The surface this binder covers is one face of a helix, the loop leading into it and the strands alongside, a largely hydrophobic patch with several polar residues along the helix. It belongs to a RidA family protein from Caldivirga, possibly just one domain of it, and the binder is a 126-residue nanobody. All the structures and binding changes here come from a model's calculations, not from experiments.

Target sequence: MMIVTAQRFIPMRVNVGPVSMGAGLNLDEFLRRVNNAVAEISRELESKGNVKAMGFTMVQVTVSNIDGLLIVGWAQVE

Starting nanobody: QVQLVESGGGSVQAGGSLRLSCAASGNTLSRYILGWFRQAPGKEREGVAALFWGGRIAYYADSVKGRFTVSLDNAKNTVYLQMNSLKPEDTALYYCAAGLLGLSNGRKSSGLFKYWGQGTQVTVSA

The predicted pose of the binder on its target:
Amino acid sequence: MMIVTAQRFIPMRVNVGPVSMGAGLNLDEFLRRVNNAVAEISRELESKGNVKAMGFTMVQVTVSNIDGLLIVGWAQVE
Amino acid sequence: QVQLVESGGGSVQAGGSLRLSCAASGNTLSRYILGWFRQAPGKEREGVAALFWGGRIAYYADSVKGRFTVSLDNAKNTVYLQMNSLKPEDTALYYCAAGLLGLSNGRKSSGLFKYWGQGTQVTVSA
Repeated sequence: MMIVTAQRFIPMRVNVGPVSMGAGLNLDEFLRRVNNAVAEISRELESKGNVKAMGFTMVQVTVSNIDGLLIVGWAQVE
Repeated sequence: QVQLVESGGGSVQAGGSLRLSCAASGNTLSRYILGWFRQAPGKEREGVAALFWGGRIAYYADSVKGRFTVSLDNAKNTVYLQMNSLKPEDTALYYCAAGLLGLSNGRKSSGLFKYWGQGTQVTVSA
């Protein structure tokens, strides 16, 4: 058995110098992207083997000048 | 199974504040995506705020950013919506909702949420 991972990043805010602005996602779009990201991660993990267990975690991070939600999935596969 | 009950609605003048509460029973809220939604007469229900990761990550509709704050009190199993600088446009029936990730196949954000409260009315007069 082995542990595999997959992840997706969803932008929330863009920082340009001292100015911070939204990433163009209203709440509906943001939530749809979160749900889609979870589904995409699940499919990617399942493509790596027979999934015995799966879990998710989320963290707010900054990548370059973009603040966003990092969704990380893990699975135990055989 | 989660049962959600909203409270704290009422009438207020523009510029005022209200704090909505959503008490849960049946399961702990920290495991869910939590949301506040609202519906004004003649309009579709719209998302106001969402809260993830046991209350640590929040996302807001542009129309309420900087004025509304969503939070979770794990000890009381209650989610709150603090509404400041209220405008007449905020008049609506407000719903609390809870859902789990990865299970929805709906196209609207409300499709992510499995459990809904009955709603609490907020009325903001000019």

Numbering runs sequentially along each chain and follows no antibody scheme. At the start, the binder's CDR2 lies across the target's strands and helix, its Y59 reaches the target's loop at L25, and CDR3 sits along the helix from target D28 to V38. Substitutions are always in the binder, and each design is made from the current lead, initially the starting nanobody.

The first design combines G102L and L112I in CDR3. G102 only grazes target N35 and V38, while L112 rests against target L31 and N35. According to the prediction, this variant binds the target worse than the starting nanobody. The model cannot place it with confidence, so there are no new contacts to interpret. Losing a flexible glycine or moving a side-chain branch closer to the backbone could each be responsible.

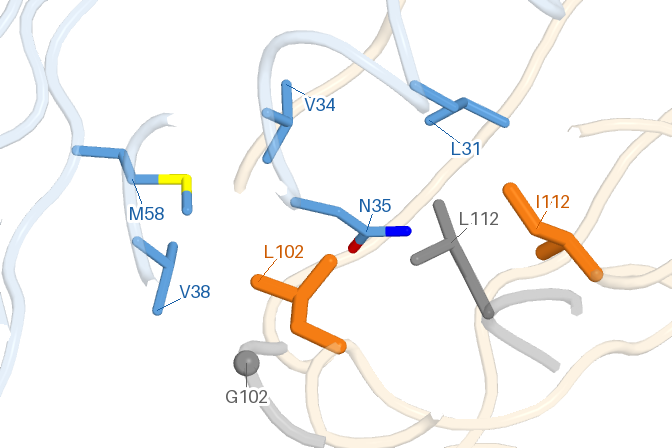
G102L and L112I near target L31, V34, N35, V38 and M58, with old side chains gray, new ones orange and target residues blue. Throughout, dashed lines are the polar contacts of just the one model drawn; only those that persist from model to model count as bonds in the text.

Next come S104P and G106V, also in CDR3. S104 brushes target N35, and G106 has no stable contact. The pair is predicted to make the binder far better at holding the target, and this becomes the current lead. P104 makes no lasting contact and V106 only skims target R32 and N35, but over in CDR2, W53 gains packing and a backbone hydrogen bond at target M58. Proline and valine both restrict the backbone, so the pair may hold CDR3 in a shape suited to the helix.

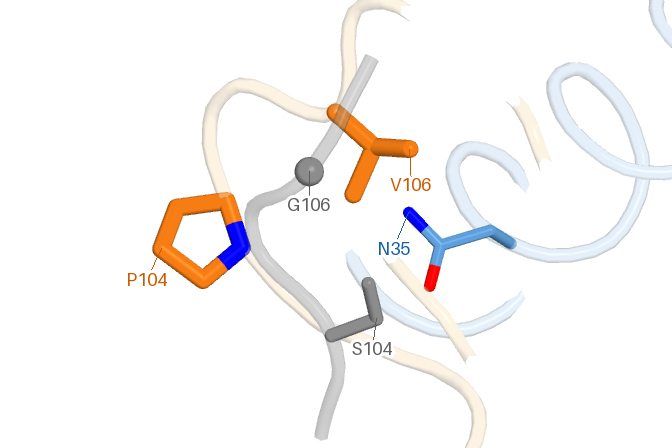
S104P and G106V beside target N35.

Y59W and L101F enlarge two interface residues. Y59 packs against target M12, L27 and F30 and hydrogen bonds to the L25 backbone, while L101 in CDR3 lies on target V34, N35 and V38. Together they are likely a large setback. W59 keeps the packing and adds target N26 but loses the hydrogen bond. F101 trades target V38 for L31 and M58, and W53 loses its bond to M58. The larger rings may crowd the interface, though their effects can't be separated here.

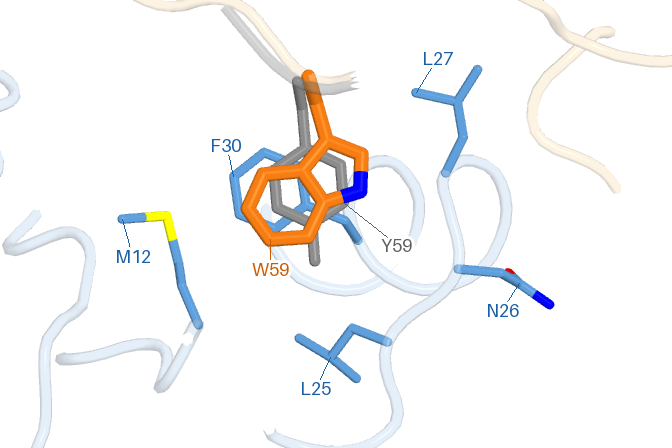
Y59W among target M12, L25, N26, L27 and F30.

Another design pairs W53F with V106G, which restores the original glycine. W53 covers target F56, T57 and M58 and bonds to the M58 backbone, whereas V106 just reaches target R32 and N35. According to the prediction, the variant binds worse than the current lead. The binder shifts, putting F53 on target M58, V59 and L69 and giving G106 a backbone hydrogen bond to N35. Phenylalanine lacks tryptophan's ring NH and glycine probably loosens CDR3, so either could contribute.

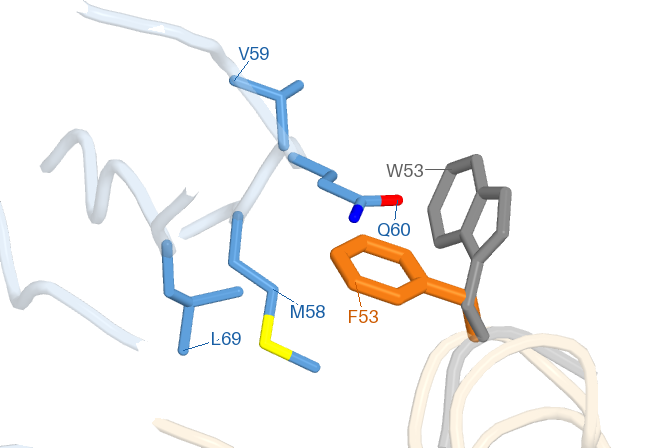
W53F near target M58, V59, Q60 and L69, with the old binder laid onto the new pose.

Y59M and L101K replace the tyrosine beside the target's loop and the leucine on target V34, N35 and V38. In the prediction, they make the binder worse at holding the target. It docks differently, with M59 still on target M12, L27 and F30 but unable to supply tyrosine's hydroxyl, and K101 making only a glancing contact with M58. A charged lysine is plausibly a poor match for two valines, but the missing hydrogen bond could matter too.

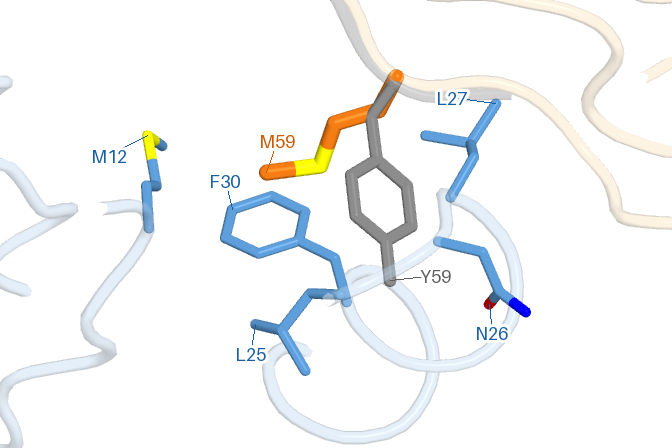
Y59M near target M12, L25, N26, L27 and F30, with the old binder laid onto the new pose.

G102R changes a glycine whose backbone, in the current lead, hydrogen bonds to target N35. G102R is likely a major setback for binding. The arginine reaches along the target to pack on V38 and S42, hydrogen bond to S42 and form a salt bridge with E46, while binder S109 loses its backbone bond to target D28. Those new contacts look attractive, but exposed salt bridges often pay little, and this turn of CDR3 may need glycine to sit properly against the helix.

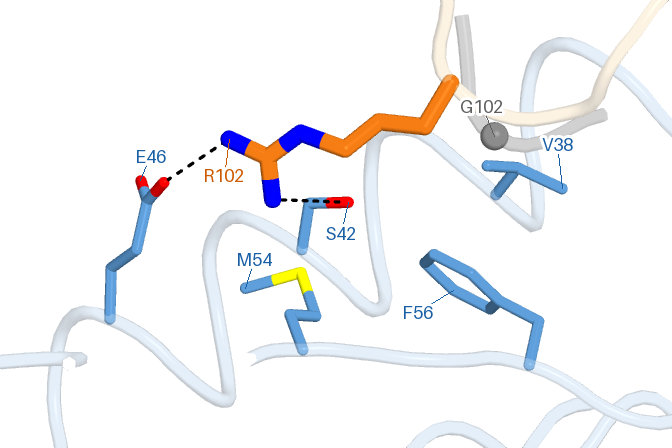
G102R near target V38, S42, E46, M54 and F56, with the old binder laid onto the new pose.

W53P removes the CDR2 ring that covers target F56, T57 and M58 and bonds to the M58 backbone. According to the prediction, the W53P variant binds better than the current lead, so it takes over. P53 touches only M58, but binder I57 gains target M58 and V59, and binder F52 exchanges target L69 for L31. A small, rigid residue may shape CDR2 so that its neighbours settle closer, outweighing the contacts given up.

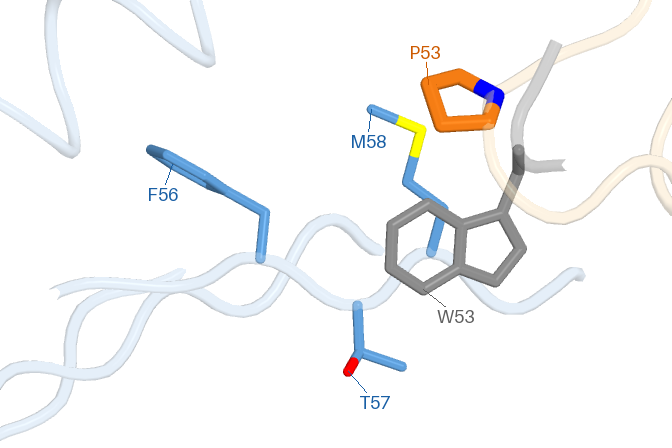
W53P beside target F56, T57 and M58.

In CDR1, I33L alters a residue that only just reaches target L31. The model has I33L making the binder worse at holding the target. L33 actually packs more fully on L31, so the contacts don't explain the result. Isoleucine may be better at supporting the binder's own structure there.

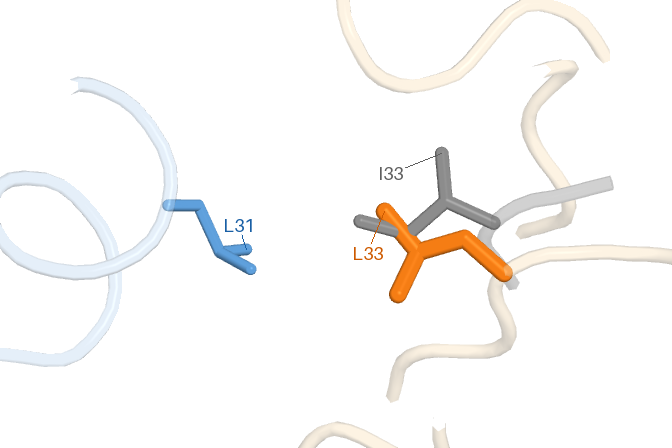
I33L next to target L31.

S109A takes the hydroxyl off a CDR3 serine that packs on target D28 and L31 and bonds to D28 through both side chain and backbone. S109A is likely a wash, and the lead stays. Alanine keeps the packing and the backbone bond, although binder R107 loses its backbone bond to target R32. The hydroxyl seems dispensable, perhaps because water can satisfy the aspartate equally well.

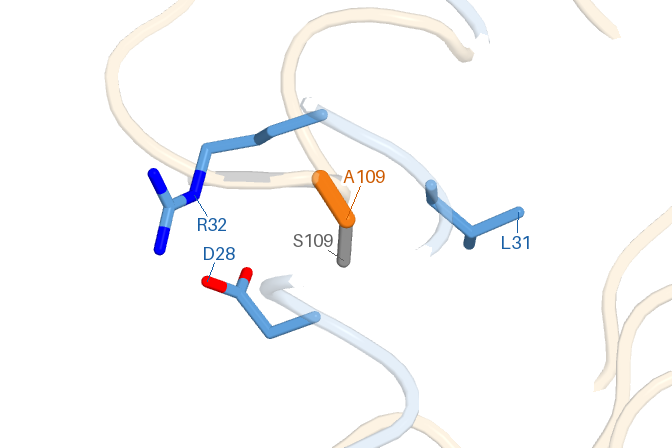
S109A near target D28, L31 and R32.

R107G changes the CDR3 arginine whose backbone bonds to target R32. According to the prediction, this variant binds far worse than the current lead. G107 loses the bond and only brushes target R32 and N35. That bond also vanished with S109A at no apparent cost, so a likelier cause is that glycine makes the loop too flexible or removes support the arginine gave it.

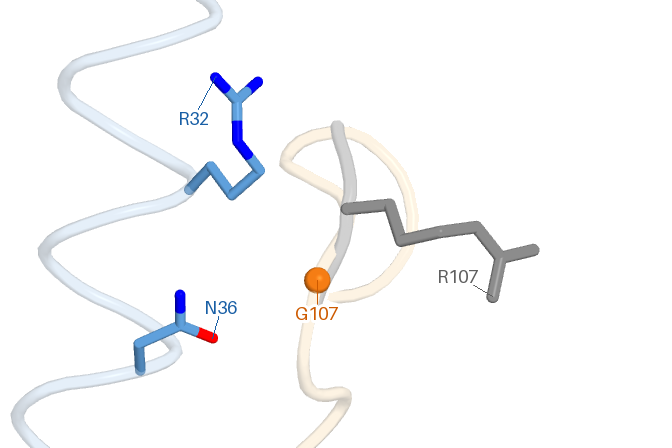
R107G near target R32 and N36, with the old binder laid onto the new pose.

L103R puts a charge on a CDR3 residue whose only contact is a backbone hydrogen bond to target N35. The prediction is that it makes the binder no better or worse at holding the target. R103 keeps the bond, and binder L101 picks up target M58. The side chain at 103 probably points away from the interface, where charge matters little.

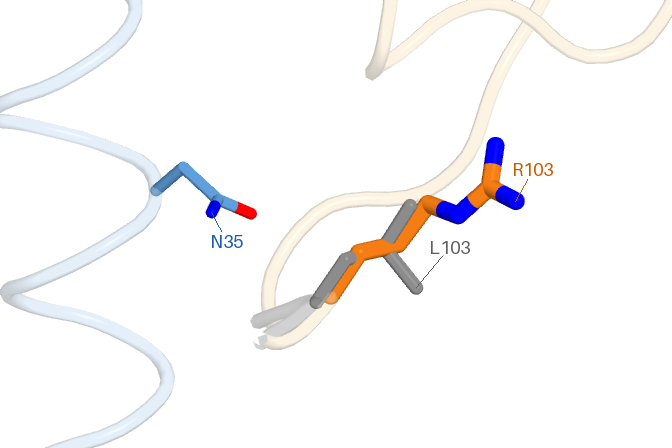
L103R beside target N35.

T28P changes a CDR1 threonine with no steady contact on the target. T28P is likely neutral for binding. The proline makes no contact either, and binder R107 again lets go of target R32. Stiffening the backbone this far from the interface appears to offer nothing.

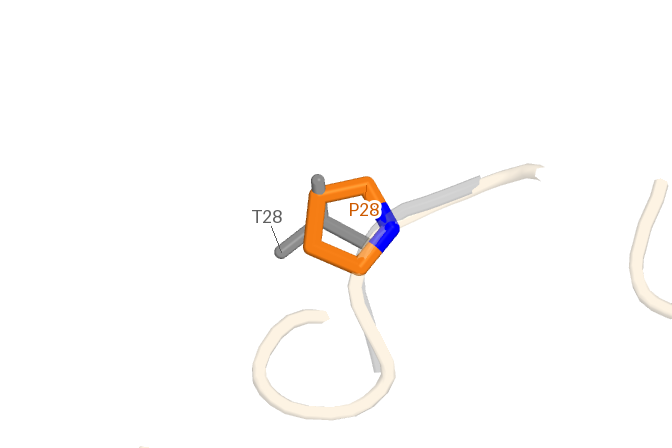
T28P, with no target residue close enough to be drawn.

L103P returns to the leucine whose backbone bonds to target N35. According to the prediction, the variant binds worse than the current lead. P103 still bonds to N35, while binder I57 loses target M58 and binder F52 gains L69. Since arginine is tolerated here, the trouble is probably proline's constraint on the backbone and not the loss of leucine.

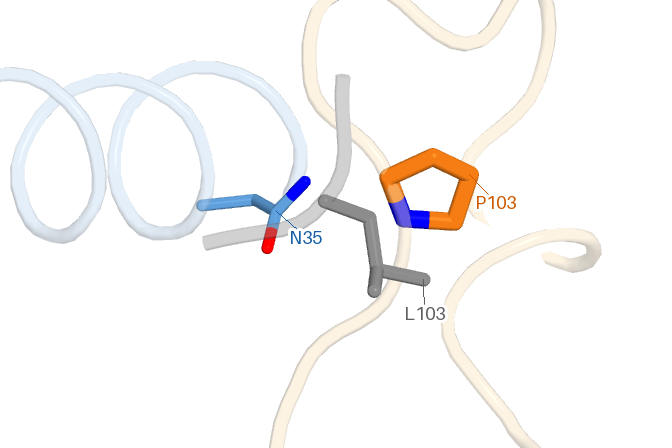
L103P beside target N35.

L101W enlarges the leucine lying on target V34, N35 and V38. It is predicted to make the binder worse at holding the target. W101 keeps all of those contacts and adds target L31 and M58, so touching more residues is no guarantee of a better fit. The space between helix and strand may be sized for leucine, which would also agree with the earlier design containing L101F.

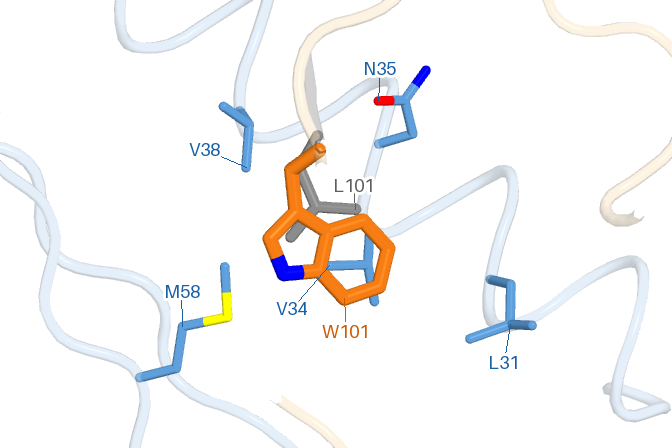
L101W among target L31, V34, N35, V38 and M58.

T28P and S109A are then combined, changing the threonine that lies away from the target and the serine on target D28 and L31. The combination is likely a wash. A109 keeps its packing and backbone bond to D28, P28 stays clear, binder L101 gains target M58 and binder R107 loses its bond to R32. The two substitutions seem to do no more together than apart.

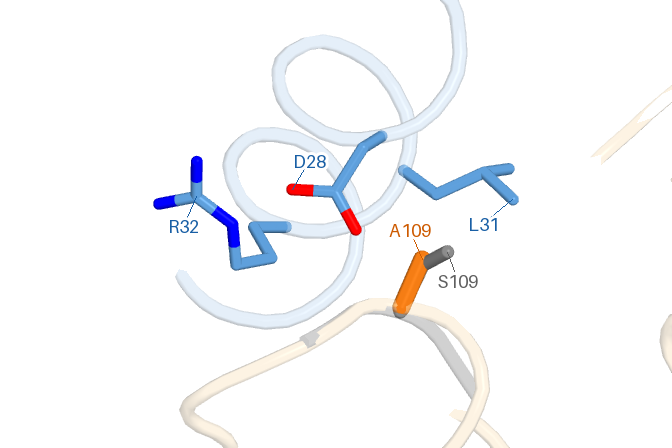
S109A in the combined design, near target D28, L31 and R32.

Y59W now appears alone, replacing the tyrosine that packs on target M12, L27 and F30 and bonds to the L25 backbone. According to the prediction, the variant binds far worse than the current lead. W59 makes the L25 bond this time, but trades target M12 for G22 and N26. Binder A50, I57 and L101 also lose contact with target L31, V59 and N35 respectively, though other contacts form. With the bond intact, the likely problem is a ring too bulky to fit without disturbing the rest of the interface.

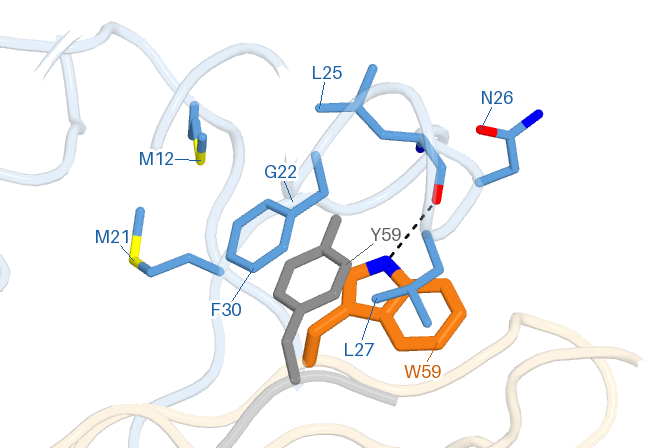
Y59W among target M12, M21, G22, L25, N26, L27 and F30.

Y59I and S109K change that same tyrosine along with the serine bonded to target D28. In the model, they make the binder much worse at holding the target. I59 keeps target M12, L27 and F30 without the hydrogen bond, and K109 finds no stable partner, despite being opposite in charge to D28. The binder shifts, and its L101 comes off target V34 and N35. Position 109 may lack room for lysine, but the loss of tyrosine could equally be to blame.

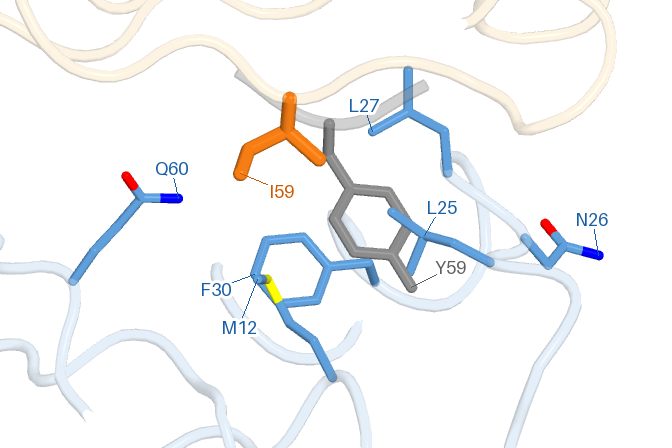
Y59I near target M12, L25, N26, L27, F30 and Q60.

P53K replaces the CDR2 proline resting on target M58. P53K is likely a large setback. The binder adopts a different pose, in which K53 makes a backbone hydrogen bond to target Q60, a hydrogen bond to T62 and a salt bridge with D67. These polar contacts apparently don't make up for losing proline's rigidity and its fit on the hydrophobic strand.

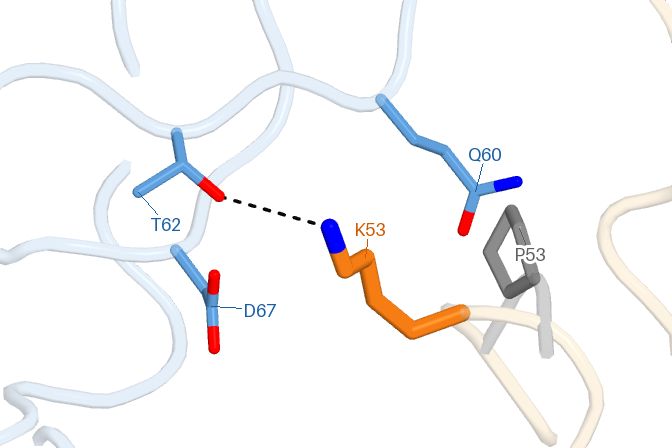
P53K near target Q60, T62 and D67, with the old binder laid onto the new pose.

L103Q puts a neutral polar side chain on the residue whose backbone bonds to target N35. According to the prediction, this variant binds about the same as the current lead. Q103 keeps the bond, binder L101 gains target M58, and binder R107 loses its bond to R32. As with arginine, this suggests that the backbone does the work at 103.

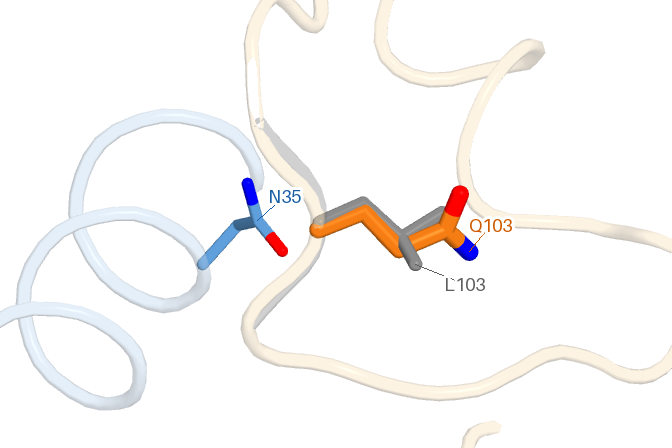
L103Q beside target N35.

The best design overall carries W53P, S104P and G106V. It has a confidently modelled interface and is predicted to bind far better than the starting nanobody.

Final sequence: QVQLVESGGGSVQAGGSLRLSCAASGNTLSRYILGWFRQAPGKEREGVAALFPGGRIAYYADSVKGRFTVSLDNAKNTVYLQMNSLKPEDTALYYCAAGLLGLPNVRKSSGLFKYWGQGTQVTVSA

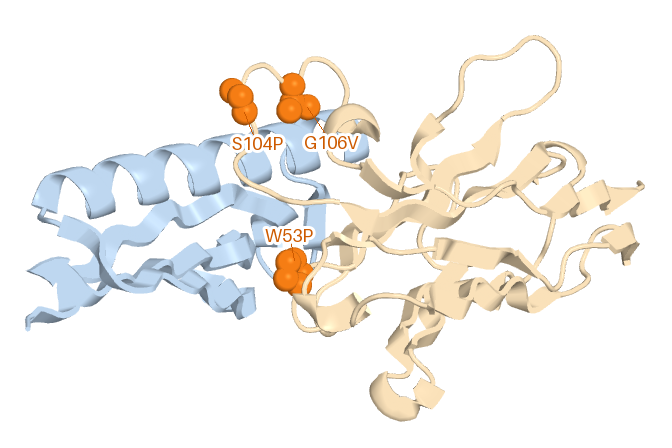
The whole final complex, with the target pale blue, the binder pale orange and the side chains that differ from the start as orange spheres.

For this target, the predictions favor closely fitted hydrophobic side chains on loops that hold their shape. Binder A50, F52, L112 and F113 gather around target L31, and P53 and I57 cover the strand at M58. Position 59 does best with tyrosine, which packs on target M12, L27 and F30 while bonding to the L25 backbone, and position 101 with leucine, against target V34 and V38. CDR3 meets target N35, R32 and D28 largely through backbone hydrogen bonds. Here the model prefers glycine at 102, arginine over glycine at 107, a small residue at 109, and P104 with V106 as a pair, while 103 accepts leucine, arginine or glutamine.

The predictions argue against tryptophan at 59 or 101, proline at 103, leucine at 33, and long charged side chains at 53 or 102, even when they find a salt bridge. The modelled gains come with substitutions that make few contacts themselves, and probably work by positioning the residues around them.